# Mutating a minibinder against a deazaflavin-dependent oxidoreductase

The surface covered by this 66-residue minibinder takes in strands, helices and several loops, with hydrophobic patches lying beside polar side chains and exposed backbone. It belongs to a nitroreductase family deazaflavin-dependent oxidoreductase from Actinomycetota, and the sequence shown may be a single domain of that protein.

Target sequence: MPMPKWWGHVNKRVFNPLTMALGKSPVLIHVGRVSGATYRTPLDAHPVDGGYLFILVYGSGSDWVRNVLAAGGARLRVDGREVELAAPRLLGEAEAFRALSEEVTRPPRLLRITEFLRMDLVTA

Starting binder: MSPSEIMDKILDILKKILLFLIKQVKKNVKSKKKQKRIIKKIISIHGWASSIVKQFFPPPVPEEQQ

The two are predicted to dock like this:
Amino acid sequence: MPMPKWWGHVNKRVFNPLTMALGKSPVLIHVGRVSGATYRTPLDAHPVDGGYLFILVYGSGSDWVRNVLAAGGARLRVDGREVELAAPRLLGEAEAFRALSEEVTRPPRLLRITEFLRMDLVTA
Amino acid sequence: MSPSEIMDKILDILKKILLFLIKQVKKNVKSKKKQKRIIKKIISIHGWASSIVKQFFPPPVPEEQQ
């Protein structure tokens, strides 16, 4: 299934670093792996071909990452839309930056960020 | 004050610092090329500071730590 028509509007806002800095954060909607409850986590979501990529500042041990991996996906509120994401998988830095726009800066080395999460849009 | 409210206040402060620094660079740096370079650095630093704050808050609820 090709990308939905609204995808272009999301890409425009998310690819522009200043617009991203000044706009509302995307919100990840994920299901607790123990509780089954719904949690909402504001975070940056970087558009990639067919989905989104997330930079894991605190690594894959974070609760939201563990929830997404356990559930096999999550929903994302971005640019006034709610989209379904699936097929979560962890990436290293090299693979992540091959997928990311050139405008996305690499993390400062002092932060020692080595893990990234990619998910695919579930299209109709 | 909830962790979500603390996060929002910190992000708001970071945004105000970003806008203030951009304004100062535009006011005080004559070269448009140097201006653009410095502003790009400021935006990058702000972006990483914001990411650190967002992923620190909200803290996990106790039942997810079992």
């Amino acid at each position: 299934m090709p990308m939905p028509k609204w995808w272009g509007h999301v890409n425009k806002r998310v690819f522009n670093p200043l617009t991203m800095a000044l706009g509302k954060s995307p919100v990840l909607i994920h299901v607790g792996r123990v509780s089954g409850a719904t949690y909402r986590t504001p975070l940056d979501a970087h558009p990639v071909d067919g989905g989104y990529l997330f930079i894991l500042v605190y690594g894959s041990g974070s609760d939201w990452v563990r929830n997404v991996l356990a559930a096999g996906g999550a929903r994302l509120r971005v640019d006034g839309r709610e989209v379904e994401l699936a097929a979560p998988r962890l990436l290293g830095e090299a693979e992540a930056f091959r997928a990311l726009s050139e405008e996305v800066t690499r993390p400062p080395r002092l932060l020692r960020i080595t893990e990234f999460l990619r998910m695919d849009l579930v299209t109709a | 004050m909830s962790p979500s409210e603390i996060m929002d206040k910190i992000l708001d402060i970071l945004k105000k610092i970003l806008l203030f620094l951009i304004k100062q660079v535009k006011k005080n740096v004559k070269s448009k090329k140097k201006q653009k370079r410095i502003i790009k650095k400021i935006i990058s630093i702000h972006g990483w500071a914001s990411s650190i704050v967002k992923q620190f808050f909200p803290p996990p609820v106790p039942e997810e730590q079992q």

Every structure and binding effect described here is computed, and none comes from experiment.

The binder's first helix rests on the target's Leu22 and Pro42. Its second helix supplies Trp48, which lies among target residues Ile55, Arg106, Pro107, Pro108, Leu111 and Ile113, as well as Ser51, Lys54 and Gln55, which hydrogen bond to the region around the target's Asp44. The C-terminal end reaches toward the target's Tyr39. Each design is compared with the parent sequence, meaning the best one so far, and all mutations are in the binder.

## Lysine 41 to arginine

Lys41, in the second helix, has no lasting contact with the target. Changing it to arginine leaves predicted binding about the same, and the parent sequence stays. Arginine keeps the positive charge and also finds no partner, although contacts shuffle around the binder's distant Glu63 and Glu64.

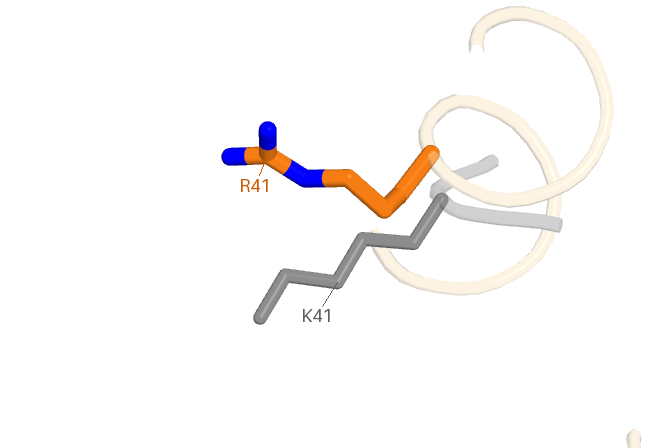
Lysine 41 to arginine, with the old side chain gray and the new one orange; target residues, blue in the close-ups, are too distant to appear here. The close-ups each come from a single predicted structure, whose polar contacts are dashed; the description keeps to bonds found in a majority of the models.

## Proline 58 to alanine

Pro58 lies late in the second helix and makes no steady target contact. Alanine here is expected to enhance affinity, so this design becomes the parent sequence. Ala58 only grazes the target's Thr41 and Trp64, and the binder's Glu63 leaves target Ser35. These contacts hardly explain the gain; removing proline's backbone constraint may let the segment settle more comfortably.

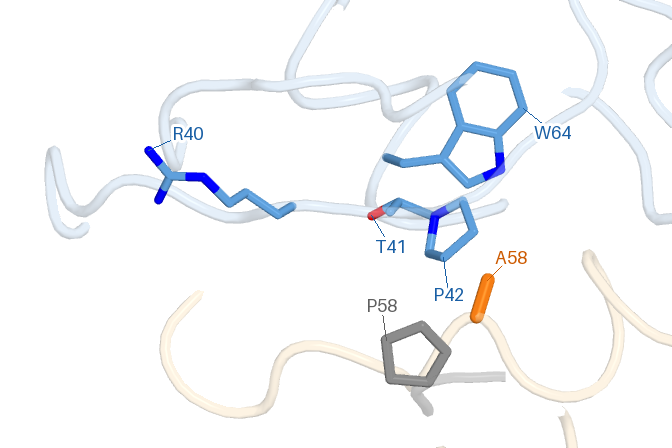
Proline 58 to alanine, beside target Arg40, Thr41, Pro42 and Trp64.

## Valine 61 to leucine

Val61 packs against the target's Tyr39 and Asp63, and its backbone hydrogen bonds to Asp63. The leucine variant is a better predicted binder and is carried forward with Ala58. Leu61 keeps the same partners, perhaps fitting them better with its longer hydrophobic side chain. Elsewhere, binder Lys40 gains a salt bridge to target Glu103, and binder Trp48 moves its hydrogen bond to the backbone of target Thr105.

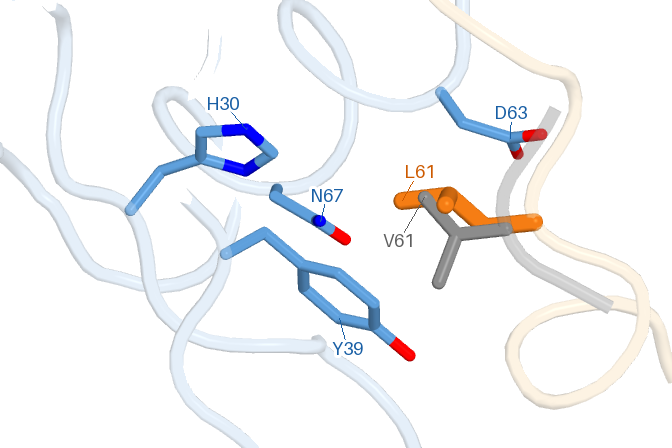
Valine 61 to leucine, among target His30, Tyr39, Asp63 and Asn67.

## Lysine 41 to arginine, with Ala58 and Leu61

In the updated parent sequence, Lys41 still lacks a target partner. Arginine is again predicted to be tolerated without benefit and is not kept. It makes no steady contact either, and the salt bridge from neighboring Lys40 disappears at no evident cost.

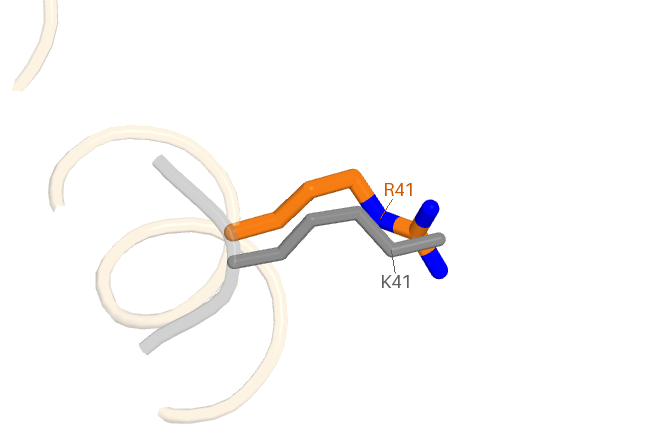
Lysine 41 to arginine, with no target residue near enough to draw.

## Lysine 36 to aspartate

This mutation reverses the charge of a second-helix residue that has no stable hold on the target. Predicted binding is essentially unchanged, so Lys36 remains. Asp36 packs against and hydrogen bonds to the target's Asn11, while the Lys40 salt bridge is lost. A polar contact at the rim may earn little because water offers similar bonds.

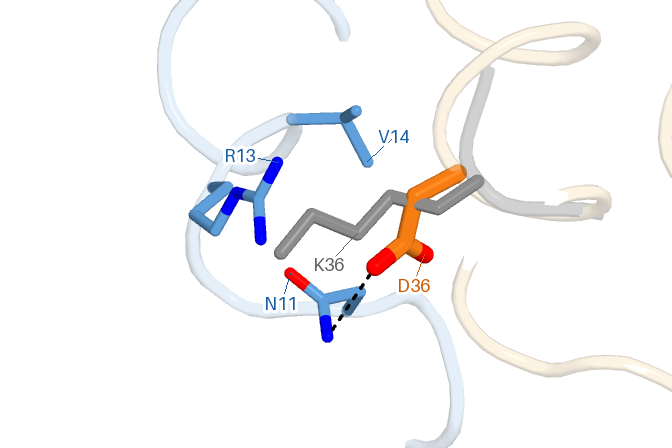
Lysine 36 to aspartate, near target Asn11, Arg13 and Val14.

## Methionine 7 to glutamine, glutamine 55 to arginine and glutamate 63 to aspartate

Met7, in the first helix, packs on target Pro42. Gln55 lies against target Leu43, Val57 and Tyr58 and hydrogen bonds to the backbone of Ile55 and Val57, while Glu63 merely brushes target Val34 and Tyr39.

Together the mutations are predicted to be severely damaging, and they are discarded. The binder can no longer be placed reliably. Arginine may be too large for the Gln55 site, but this design cannot separate the three effects.

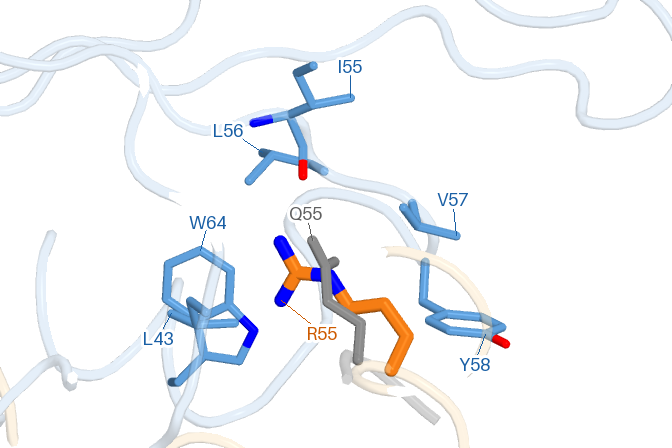
Glutamine 55 to arginine, overlaid on the parent pose near target Leu43, Ile55, Val57 and Tyr58.

## Serine 51 to lysine

Ser51, midway along the second helix, hydrogen bonds to the target's Asp44. Lysine is expected to reduce affinity and is not adopted. Lys51 does form a salt bridge with Asp44 and packs against it and target Ile55, but binder Lys54 loses its packing on target Ser25, and the Lys40 salt bridge goes. A second long, positive side chain may compete with Lys54, which already pairs with Asp44.

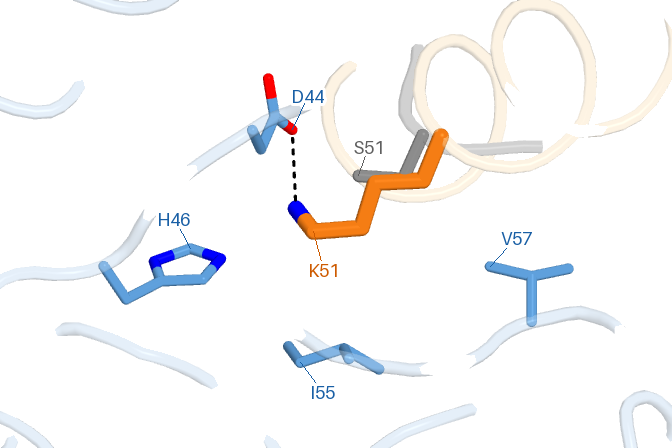
Serine 51 to lysine, beside target Asp44, His46, Ile55 and Val57.

## Glutamine 55 to asparagine

This mutation shortens by one carbon the side chain that hydrogen bonds to the target backbone at Ile55 and Val57. Predicted binding is much weaker, and Gln55 stays. Asn55 still touches target Val57 and Tyr58 but loses those hydrogen bonds and the packing on Leu43, while binder Phe56 parts from Tyr58. The amide apparently needs glutamine's full reach.

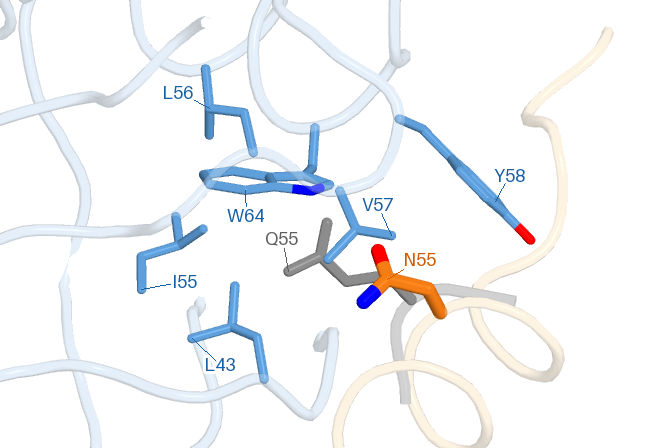
Glutamine 55 to asparagine, among target Leu43, Ile55, Val57 and Tyr58.

## Leucine 18 to glutamine, isoleucine 43 to valine and leucine 61 to phenylalanine

The binder's Leu18, in the first helix, lightly touches target Leu18, Ala21 and Leu22. Its Ile43 packs on target Pro17 and Leu18, and its Leu61 meets target Tyr39 and Asp63.

The triple mutant is a far poorer predicted binder and is set aside. The pose shifts, and none of the new residues holds a steady contact. Binder Pro59 picks up target Thr41, but binder Lys15 and Leu19 stop packing on target Leu22. Lost hydrophobic packing is a plausible cause, though no single mutation can be blamed.

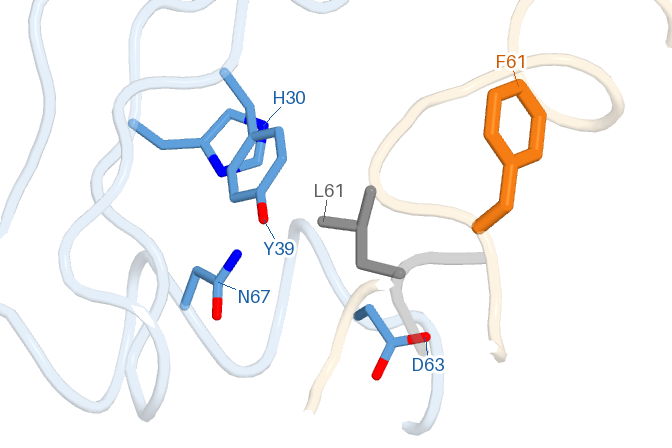
Leucine 61 to phenylalanine, with target His30, Tyr39, Asp63 and Asn67.

## Lysine 36 to histidine

Lys36, which has no regular target partner, is now replaced by a ring-bearing residue. The predicted effect is neutral, and the parent sequence stands. His36 packs on target Arg13 and Val14, and the Lys40 salt bridge drops out. As with aspartate, a new contact at this edge seems to add little.

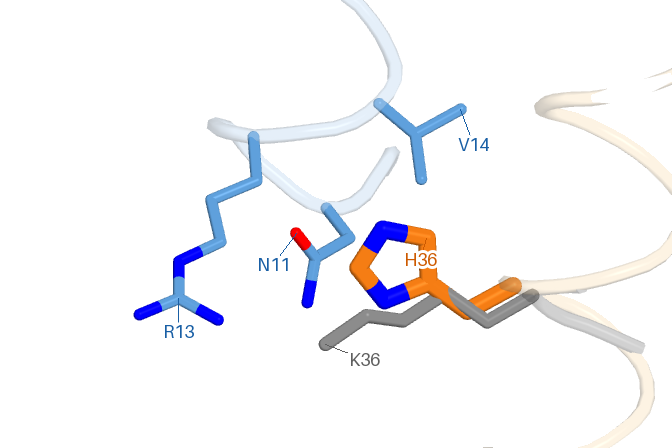
Lysine 36 to histidine, near target Asn11, Arg13 and Val14.

## Glutamine 55 to tyrosine

Here an aromatic ring replaces the amide that bonds to the target backbone at Ile55 and Val57. The mutation is predicted to diminish binding sharply and is dropped. No dependable pose emerges, so its contacts are unknown. Taken with asparagine, tyrosine suggests that this site selects for both length and hydrogen-bonding geometry.

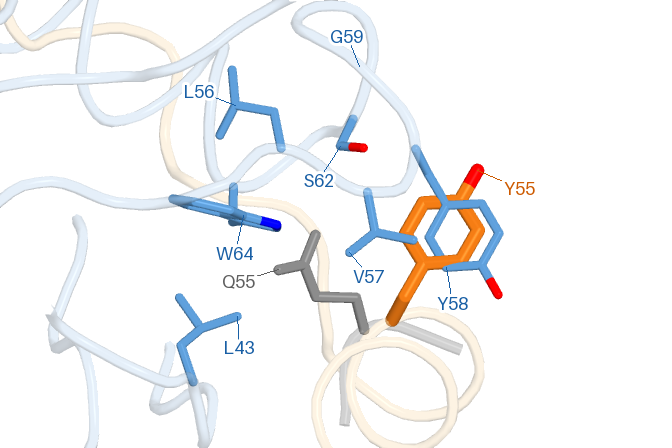
Glutamine 55 to tyrosine, superimposed on the parent pose near target Leu43, Val57, Tyr58 and Trp64.

## Lysine 54 to tyrosine

Lys54 hydrogen bonds to target Ser25, packs on Ser25, Leu43 and Asp44, and forms a salt bridge with Asp44. Tyrosine is expected to reduce affinity greatly, so lysine is retained. Tyr54 preserves the hydrogen bond and the packing, even adding target Pro42, but cannot form the salt bridge. The charge pair probably matters more than the extra surface, although the ring's bulk may also hurt.

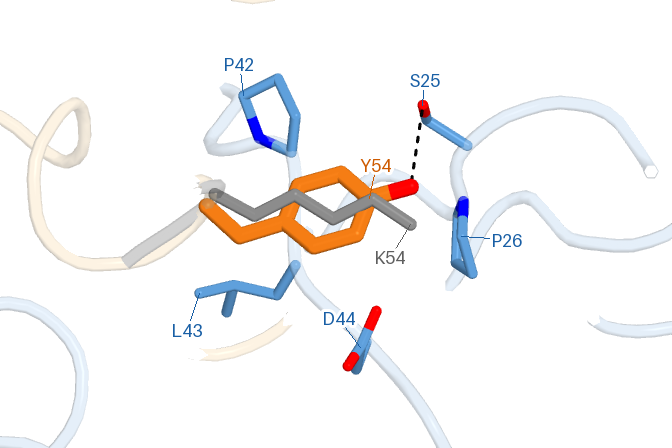
Lysine 54 to tyrosine, among target Ser25, Pro42, Leu43 and Asp44.

## Leucine 61 to lysine

Leu61 rests against target Tyr39 and Asp63, with a backbone hydrogen bond to the latter. With lysine, predicted binding is weaker, and leucine stays. Lys61 forms no salt bridge with Asp63, making only glancing contact, and loses both Tyr39 and the hydrogen bond. Despite the nearby acid, this position seems to prefer an aliphatic side chain.

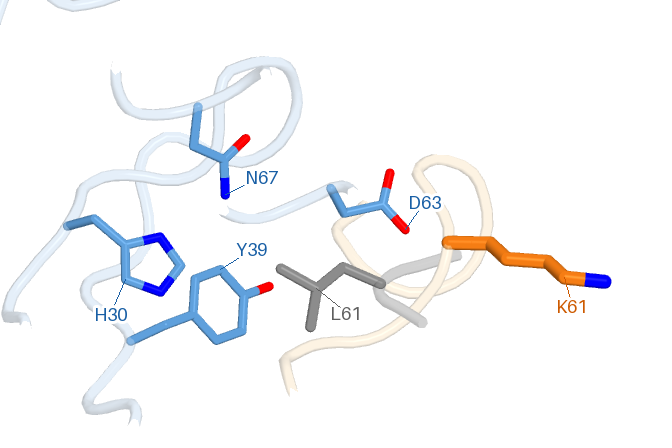
Leucine 61 to lysine, near target His30, Tyr39, Asp63 and Asn67.

## Serine 51 to glutamine

The hydroxyl that bonds to target Asp44 gives way to a longer, uncharged amide. This is predicted to be tolerated but brings no gain, so the parent sequence is unchanged. Gln51 packs on Asp44 without the hydrogen bond. That bond therefore looks dispensable, and lysine's penalty more likely involves its charge or extra reach.

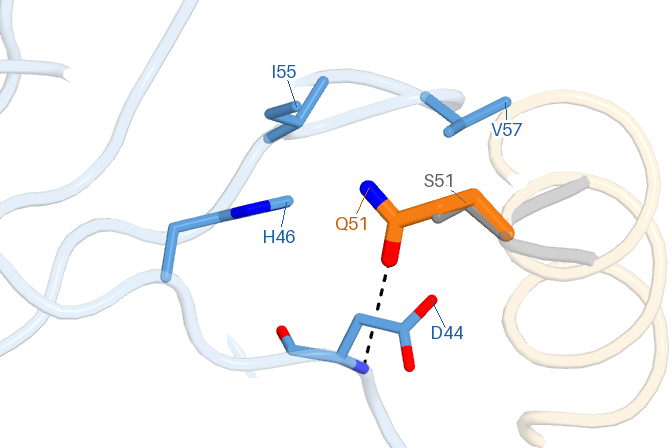
Serine 51 to glutamine, beside target Asp44, His46, Ile55 and Val57.

## Lysine 40 to arginine

Lys40, in the second helix, forms the salt bridge with target Glu103. Arginine makes little difference to predicted affinity and is not carried forward. Arg40 has no steady contact, which supports the inference that this bridge contributes little.

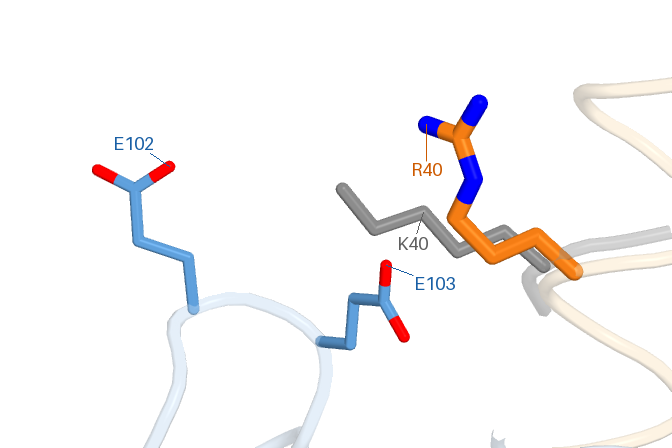
Lysine 40 to arginine, near target Glu102 and Glu103.

## Serine 51 to leucine, isoleucine 52 to leucine and glutamate 64 to lysine

Ser51 bonds to target Asp44, and Ile52 packs on target Leu111. Glu64 touches target Gly32 and Tyr39 and hydrogen bonds to Arg33, Val34, Ser35 and Tyr39.

The combination is predicted to be highly damaging and is abandoned. It yields no trustworthy placement of the binder. A hydrophobic group beside Asp44, altered branching against Leu111 or the charge reversal could each contribute.

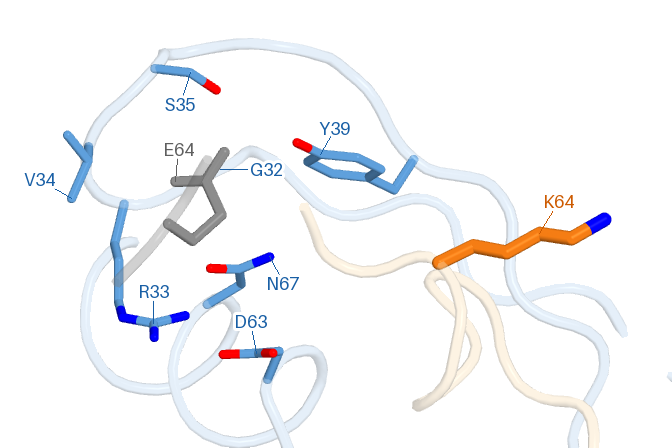
Glutamate 64 to lysine, laid over the parent pose near target Gly32, Arg33, Val34, Ser35 and Tyr39.

## Phenylalanine 56 to tyrosine

Phe56, in the second helix, packs against the target's Tyr58. Adding a hydroxyl leaves predicted binding level with the parent sequence, which is kept. Tyr56 makes the same contact, and its hydroxyl finds no target partner.

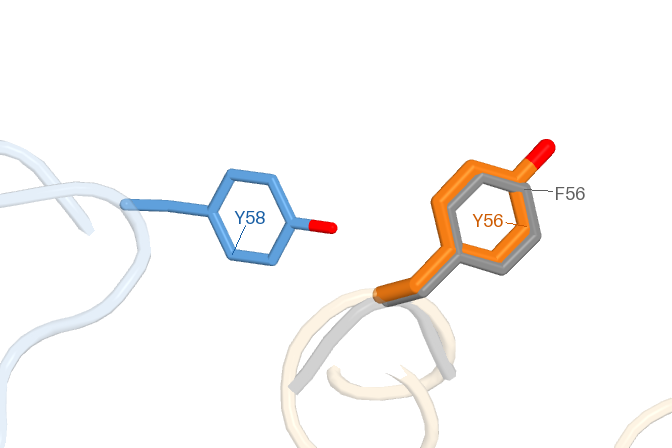
Phenylalanine 56 to tyrosine, beside target Tyr58.

## Phenylalanine 56 to glycine, proline 60 to leucine and proline 62 to glutamine

Phe56 lies on target Tyr58, Pro60 skims target Asp63, and Pro62 has no steady contact. The three mutations together are predicted to boost binding substantially, and the design becomes the parent sequence.

Gly56 scarcely reaches Tyr58 and Leu60 has no lasting partner, but Gln62 now packs on target Tyr39, as does binder Gln65. Leu61 moves from Tyr39 to target Pro42. Removing two prolines and a bulky ring may free the C-terminal segment to lie differently, though the credit cannot be divided.

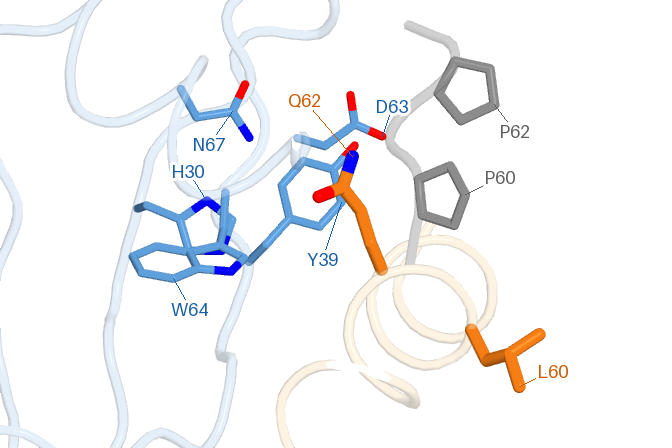
Proline 62 to glutamine and proline 60 to leucine, with the old binder laid onto the new pose near target His30, Tyr39, Asp63 and Trp64.

## The resulting binder

The best design overall carries Gly56, Ala58, Leu60, Leu61 and Gln62. Its interface is modelled with confidence, and it is a far better predicted binder than the starting sequence.

Final binder: MSPSEIMDKILDILKKILLFLIKQVKKNVKSKKKQKRIIKKIISIHGWASSIVKQGFAPLLQEEQQ

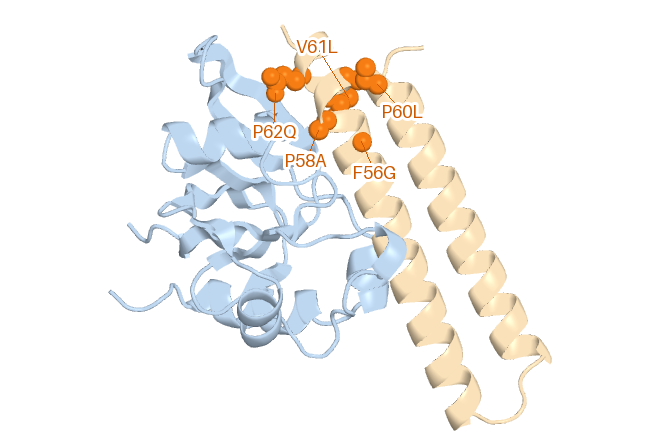
The whole final complex, with the target pale blue, the binder pale orange and side chains that differ from the start as orange spheres.

## What this target wants from a binder

The predictions favor glutamine at binder position 55, long enough to bond to the target backbone at Ile55 and Val57, and lysine at 54, paired with target Asp44. Position 51 suits a neutral polar residue. Binder Trp48 remains in its largely hydrophobic site, supported by Met7, Leu19, Ile43 and Ile52, although none of these was mutated alone.

Toward the C-terminus, the predictions favor leucine at 61 and alanine over proline at 58. They also favor Gly56, Leu60 and Gln62 as a set, with which binder Gln62, Gln65 and Gln66 gather on target Tyr39. Positions 36, 40 and 41 appear indifferent to the mutations tried.

The changes to avoid are a shorter or aromatic side chain at 55, tyrosine at 54, and lysine at 51 or 61, where a nearby target aspartate is not enough to make a positive charge helpful.